Biochemist: The target is the SOS cell division inhibitor from an unclassified Marinobacter.

Target sequence: MLSPQELLDTVDRLLADLSGALGEGNWERLGTLNADIKPSVGPMMTAMESGALSVADVQLRLEELQQLVGAIEESAQRARKETQDALNSVNRNRDVARAYQNISSVCLK

Starting minibinder: MEEEEEEEEEEEEEEIEELMKKYKKEMKKLKKQRKKAEKLQEEIDELEKEGGDDDDEIFDELKKILKIIFVNLDIADDLIWIRLRFLRFLLQ

Structural biologist: Every structure and binding outcome we discuss is computed rather than measured.

Biochemist: Would the binder bind better or worse after Leu79Val and Phe86Gln in its second helix?

Structural biologist: Neither, it is predicted to be similar. Val79 keeps leucine's contacts with target Leu65 and Val69 and adds Gln66. Gln86 retains only target Met48 and Leu62 from the largely hydrophobic patch that phenylalanine covers, so the ring seems dispensable. The starting design remains our template.

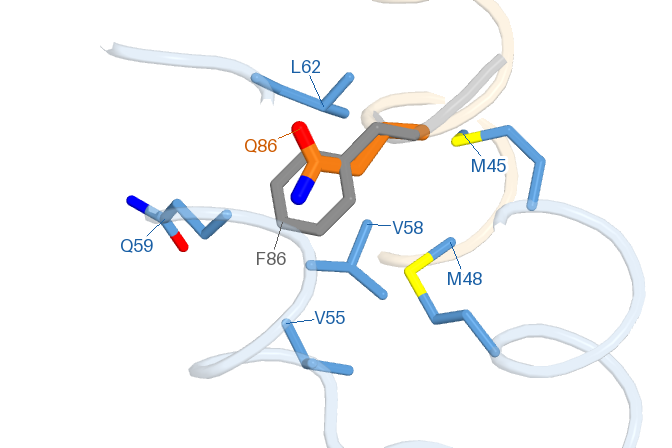
Phe86Gln near target Met45, Met48, Val55 and Leu62, with the old side chain gray, the new one orange and target residues blue. Only one of the repeated predictions is pictured each time, with dashes for its possible hydrogen bonds; the text counts only contacts that most of the models share.

Biochemist: Does the binder bind the target better with Lys36Ser and Leu79Met?

Structural biologist: No, about the same in the model. Ser36, in the first helix, removes a positive charge beside target Arg80 but also gives up the contact. Met79 touches target Leu65, Gln66 and Val69, as valine does, suggesting that this site accepts various hydrophobic shapes.

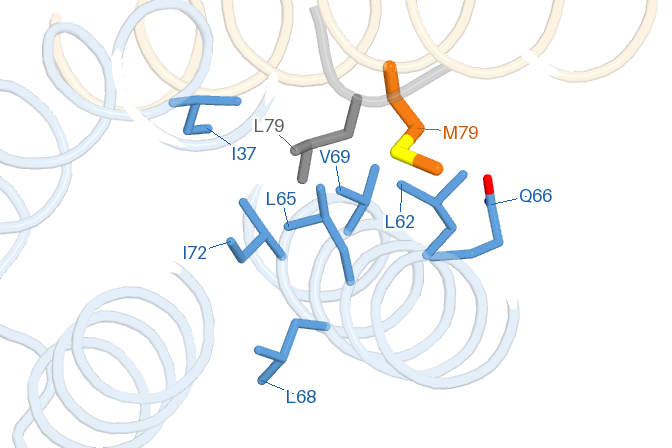
Leu79Met beside target Leu65, Gln66 and Val69.

Biochemist: How would you characterise Lys36His with Phe86Val?

Structural biologist: Predicted binding is unchanged. Histidine replaces lysine's like-charge encounter with target Arg80 with a hydrogen bond, while the small Val86 reaches only target Met45 and Met48. A gain and a loss may cancel, or neither may matter much.

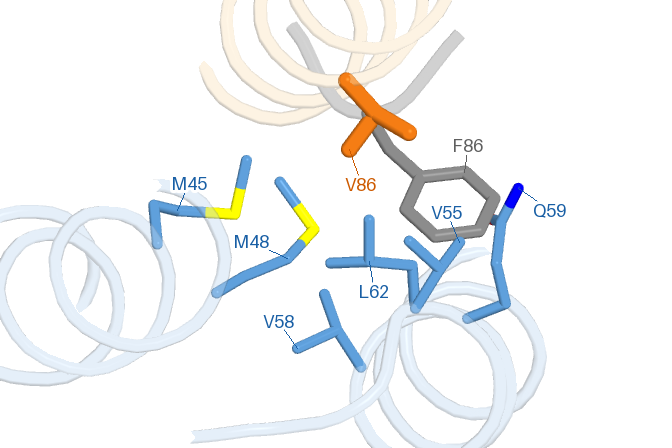
Phe86Val near target Met45, Met48, Val55 and Leu62.

Biochemist: Better or worse after Glu43Lys and Leu62Met?

Structural biologist: Neither, it should be similar by prediction. Binder residue 43, in the first helix, rests against target Leu87 with either charge. Met62, in the second, preserves leucine's packing against target Thr83, Ala86 and Leu87.

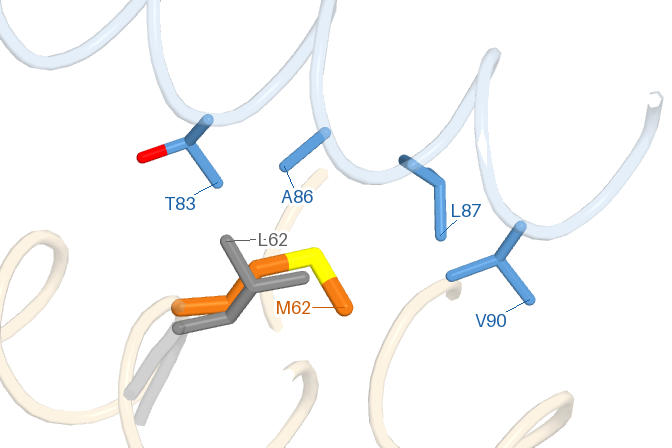
Leu62Met facing target Thr83, Ala86, Leu87 and Val90.

Biochemist: Does it bind better with Ile65Leu and Ala76Ser, both in the second helix?

Structural biologist: Yes, the prediction is better. Isoleucine touches only target Ala79, whereas Leu65, branching farther from the backbone, also reaches Glu82 and Thr83. Binder residue 76 only grazes the target before and after. Broader packing is a plausible cause, but the mutations come together, so neither can take the credit. This candidate becomes the template.

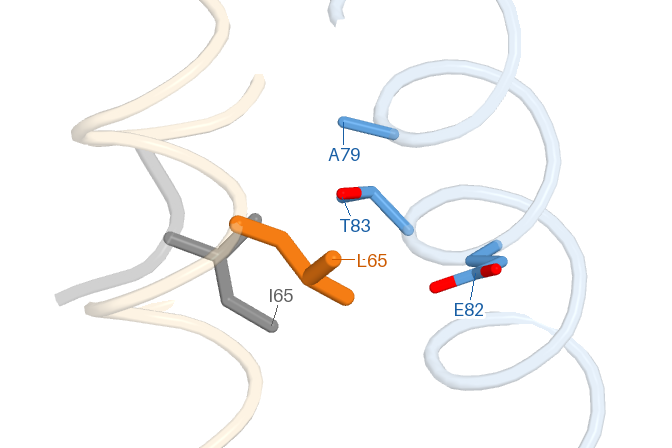
Ile65Leu beside target Ala79, Glu82 and Thr83.

Biochemist: What is the outcome of Leu65Ala with Ile68Val?

Structural biologist: Essentially unchanged binding in the model. Ala65 retreats to target Ala79 alone, while Val68 keeps isoleucine's contacts with target Trp27, Ser75, Ala76 and Ala79. That cautions against attributing the previous gain to leucine's reach.

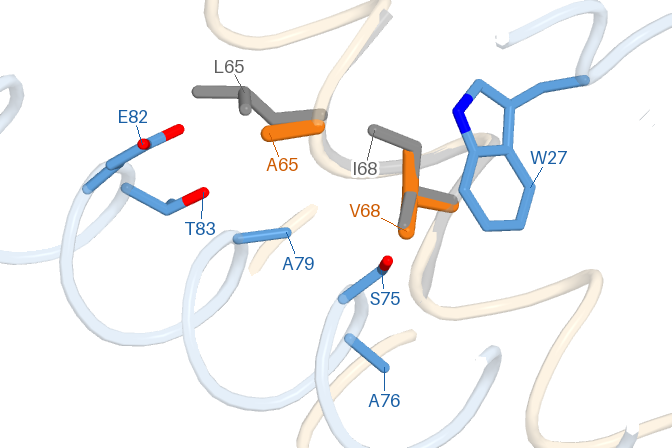
Ile68Val and Leu65Ala near target Trp27, Ala76, Ala79, Glu82 and Thr83.

Biochemist: Would the binder bind better or worse after Ile44Phe and Glu50Pro in its first helix?

Structural biologist: Far worse, the prediction says, and the binder shifts on the target. Ile44 packs against target Leu87, but Phe44 ends up merely brushing Gln59 and Glu63. Pro50 loses glutamate's salt bridge to target Arg98. The ring may be too bulky, or proline, lacking a backbone NH, may disturb the helix. We keep the template.

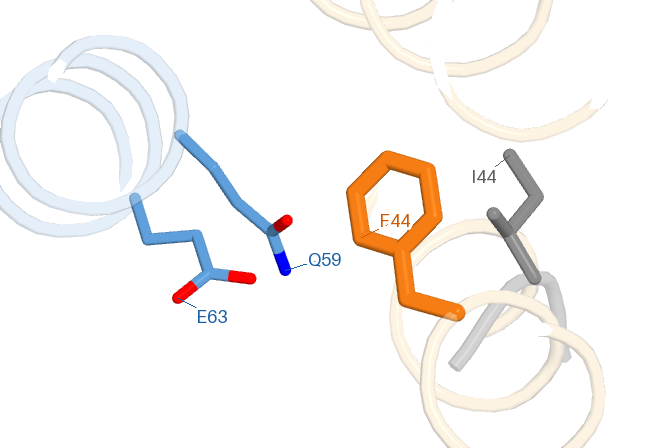
Ile44Phe with target Gln59 and Glu63, the old binder overlaid on the new pose.

Biochemist: Is binding better with Val71Phe and Asp78Leu, midway along the second helix?

Structural biologist: No, it is computed to be about the same. Phe71 extends valine's contacts with target Trp27 and Leu30 to Gly31, Asn34 and Ile72. Leu78 trades aspartate's salt bridge to target Lys38 for packing against Ile37. The added hydrophobic contact brings no evident net benefit.

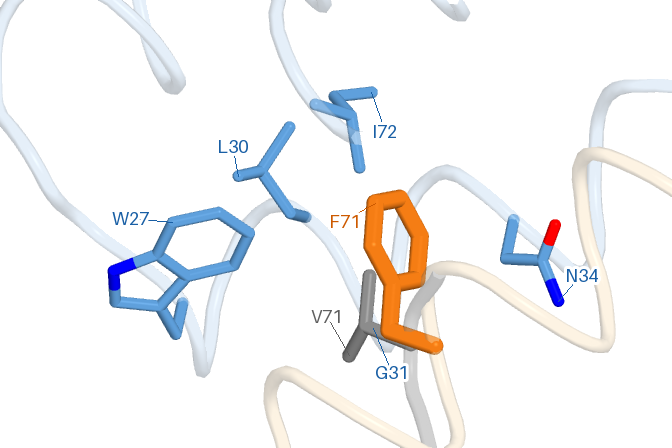
Val71Phe among target Trp27, Leu30, Gly31, Asn34 and Ile72.

Biochemist: How would you characterise Asp78Thr with Ile80Asp?

Structural biologist: Improved binding is predicted. Thr78 gives up the salt bridge but hydrogen-bonds to target Asn34 and packs against Ile37 and Lys38. Its hydroxyl and methyl groups seem suited to this partly polar patch. Binder residue 80 has no lasting target contact either way, though an indirect contribution is possible. Binder Asn72 also gains a hydrogen bond to the backbone of target Glu73. Both mutations enter the template.

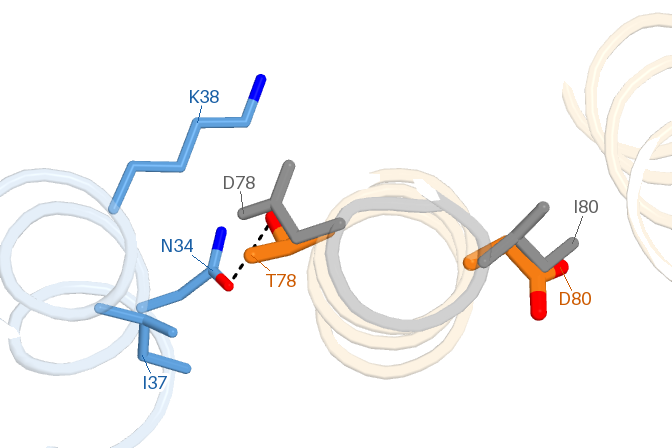
Asp78Thr and Ile80Asp, shown with target Asn34, Ile37 and Lys38.

Biochemist: Better or worse after Leu62Met and Leu73Ile?

Structural biologist: Neither, in the model. Met62 again matches leucine against target Thr83, Ala86 and Leu87, and binder residue 73 hardly reaches target Arg80 in either form. Binder Asn72 loses its new hydrogen bond without apparent cost.

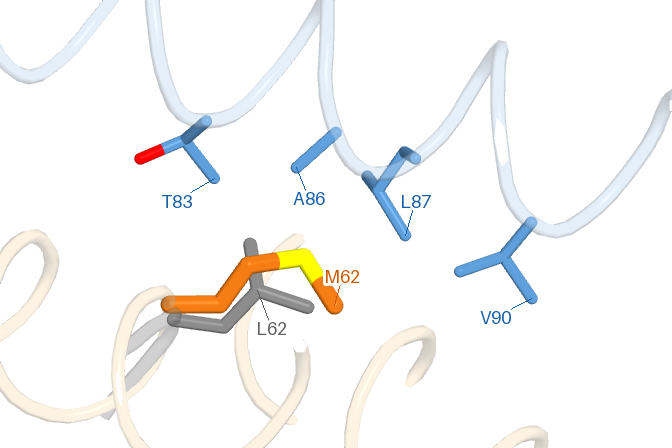
Leu62Met against target Thr83, Ala86, Leu87 and Val90.

Biochemist: Does it bind better with Asp74Ala and Arg83Gln?

Structural biologist: No, predicted binding is about the same. Binder residue 74 only skims target Asn34 either way. Gln83, farther along that helix, loses arginine's packing against target Gln66 but keeps a hydrogen bond to it, so the positive charge appears unnecessary.

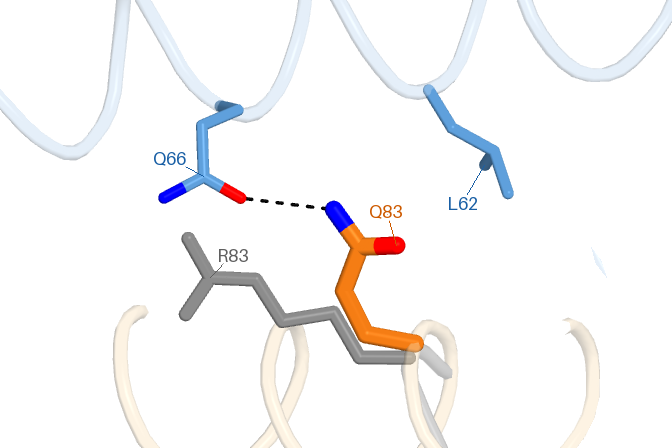
Arg83Gln near target Leu62 and Gln66.

Biochemist: What is the outcome of Glu61Met with Lys64Arg?

Structural biologist: Unchanged binding, as computed. Met61 removes a negative charge near target Glu82 and just brushes Ala86. Neither lysine nor arginine at binder position 64 holds a target contact. The repulsion may be mild at this edge of the interface.

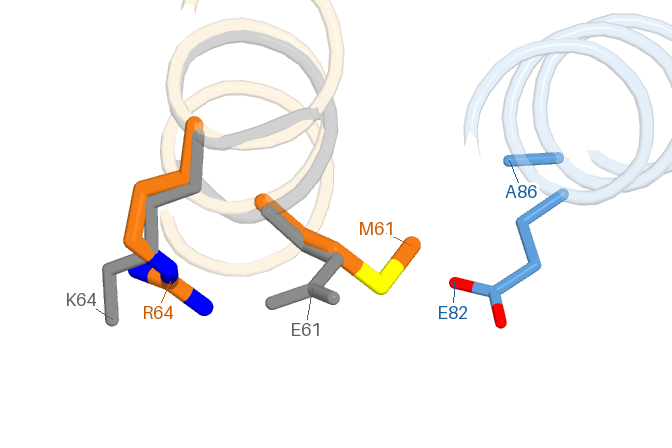
Glu61Met and Lys64Arg, shown with target Glu82 and Ala86.

Biochemist: Would it bind better or worse after Ile68Asp and Arg85Ser?

Structural biologist: Far worse, by prediction. Asp68 keeps target Trp27 but loses Ser75, Ala76 and Ala79, putting a charge where isoleucine and valine both fit. Near the binder's C-terminus, Ser85 forfeits arginine's salt bridge to target Glu49, its hydrogen bond to Thr46 and most of its contact with Met45. Either change could be responsible, and neither is carried forward.

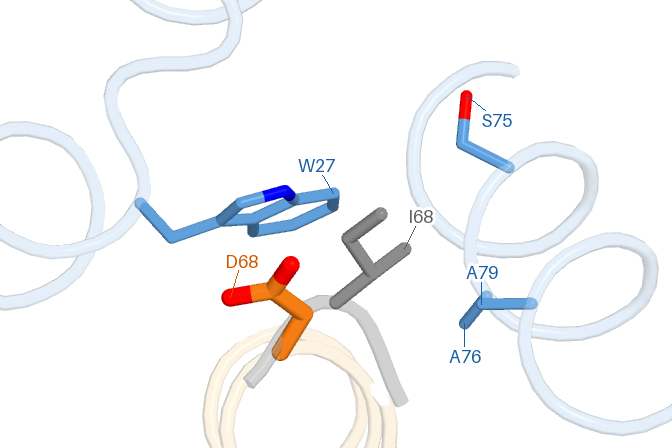
Ile68Asp among target Trp27, Ser75, Ala76 and Ala79.

Biochemist: Is binding better with Leu19Lys and Leu40Met, in the first helix?

Structural biologist: No, it is expected to be about the same. Binder residue 19 has no stable target contact in either form. Met40 keeps leucine's packing against target Thr83 and Leu87 and adds Gln84, while binder Leu62 and Leu65 lose some contact with the same stretch.

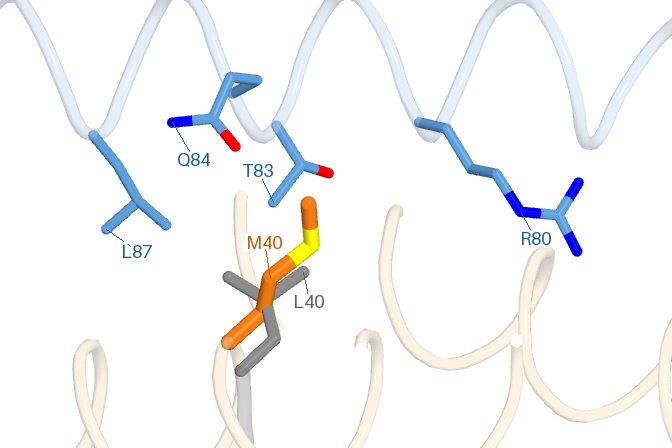
Leu40Met near target Arg80, Thr83, Gln84 and Leu87.

Biochemist: How would you characterise Leu65Gln with Trp81Asp?

Structural biologist: Predicted binding is unchanged. Gln65 lets go of target Thr83, still touches Ala79 and Glu82, and hydrogen-bonds to the latter. Asp81 stays against target Lys38, as tryptophan does, and adds a salt bridge. Polar pairing may compensate for hydrophobic bulk at these sites.

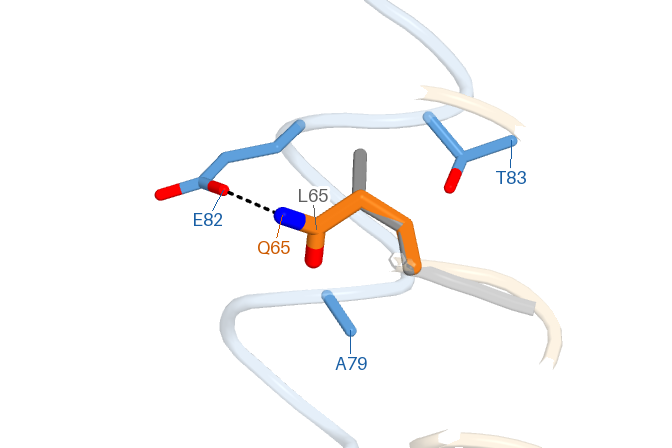
Leu65Gln beside target Ala79, Glu82 and Thr83.

Biochemist: Better or worse after Leu40Thr and Asp55Met?

Structural biologist: Neither, the model suggests. The shorter Thr40 largely withdraws from target Thr83 and Leu87. Met55, in the loop between the binder's helices, packs against target Val90, which aspartate scarcely reaches. The two changes may offset each other.

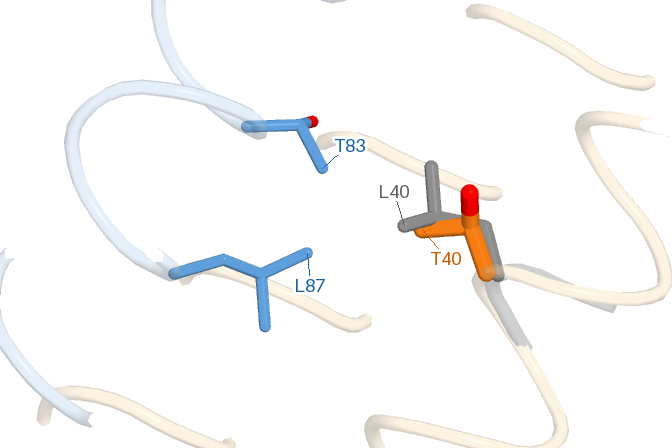
Leu40Thr facing target Thr83 and Leu87.

Biochemist: Does it bind better with Asp55Met and Phe86Leu?

Structural biologist: No, about the same in the prediction. Met55 again reaches target Val90, while Leu86 keeps only Met48 and Leu62 of the ring's target partners. As with glutamine and valine, reduced coverage there brings no clear penalty.

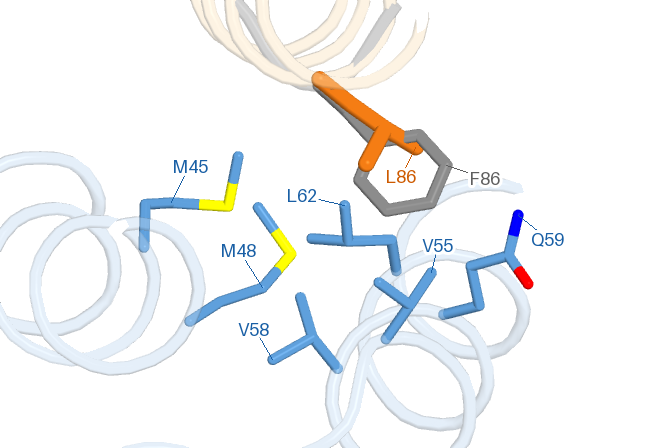
Phe86Leu near target Met45, Met48, Val55 and Leu62.

Biochemist: Which design is best overall?

Structural biologist: The template carrying Ile65Leu, Ala76Ser, Asp78Thr and Ile80Asp. It is predicted to bind far better than the start, with a confidently modelled interface.

Its sequence is: MEEEEEEEEEEEEEEIEELMKKYKKEMKKLKKQRKKAEKLQEEIDELEKEGGDDDDEIFDELKKLLKIIFVNLDISDTLDWIRLRFLRFLLQ

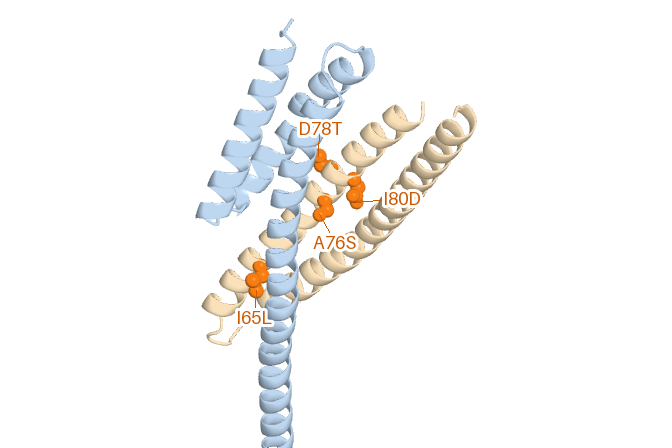
The whole final complex, with the target pale blue, the binder pale orange and side chains that differ from the start as orange spheres.

Biochemist: So what does this target want from a binder?

Structural biologist: The predictions favor a long helix laying hydrophobic side chains along the target's helices. In the binder, that means leucine or methionine at 62 against target Thr83, Ala86 and Leu87, isoleucine or valine at 68 by target Trp27 and Ala76, and nonpolar residues at 69, 71, 75, 79 and 82. The first helix adds Ile44 against target Leu87.

They also favor polar groups with matching partners: binder Thr78 by target Asn34, a hydrogen-bonding residue at 83 for target Gln66, and binder Arg85 by target Thr46 and Glu49. Leu65 with Ser76, and Thr78 with Asp80, are supported only as pairs. Binder positions 40, 65 and 86 appear forgiving, and extra contacts alone do not reliably help.

The combinations to avoid, on these predictions, are a bulky ring at 44 with a helix-breaking proline at 50, and a negative charge at 68 with the loss of arginine at 85.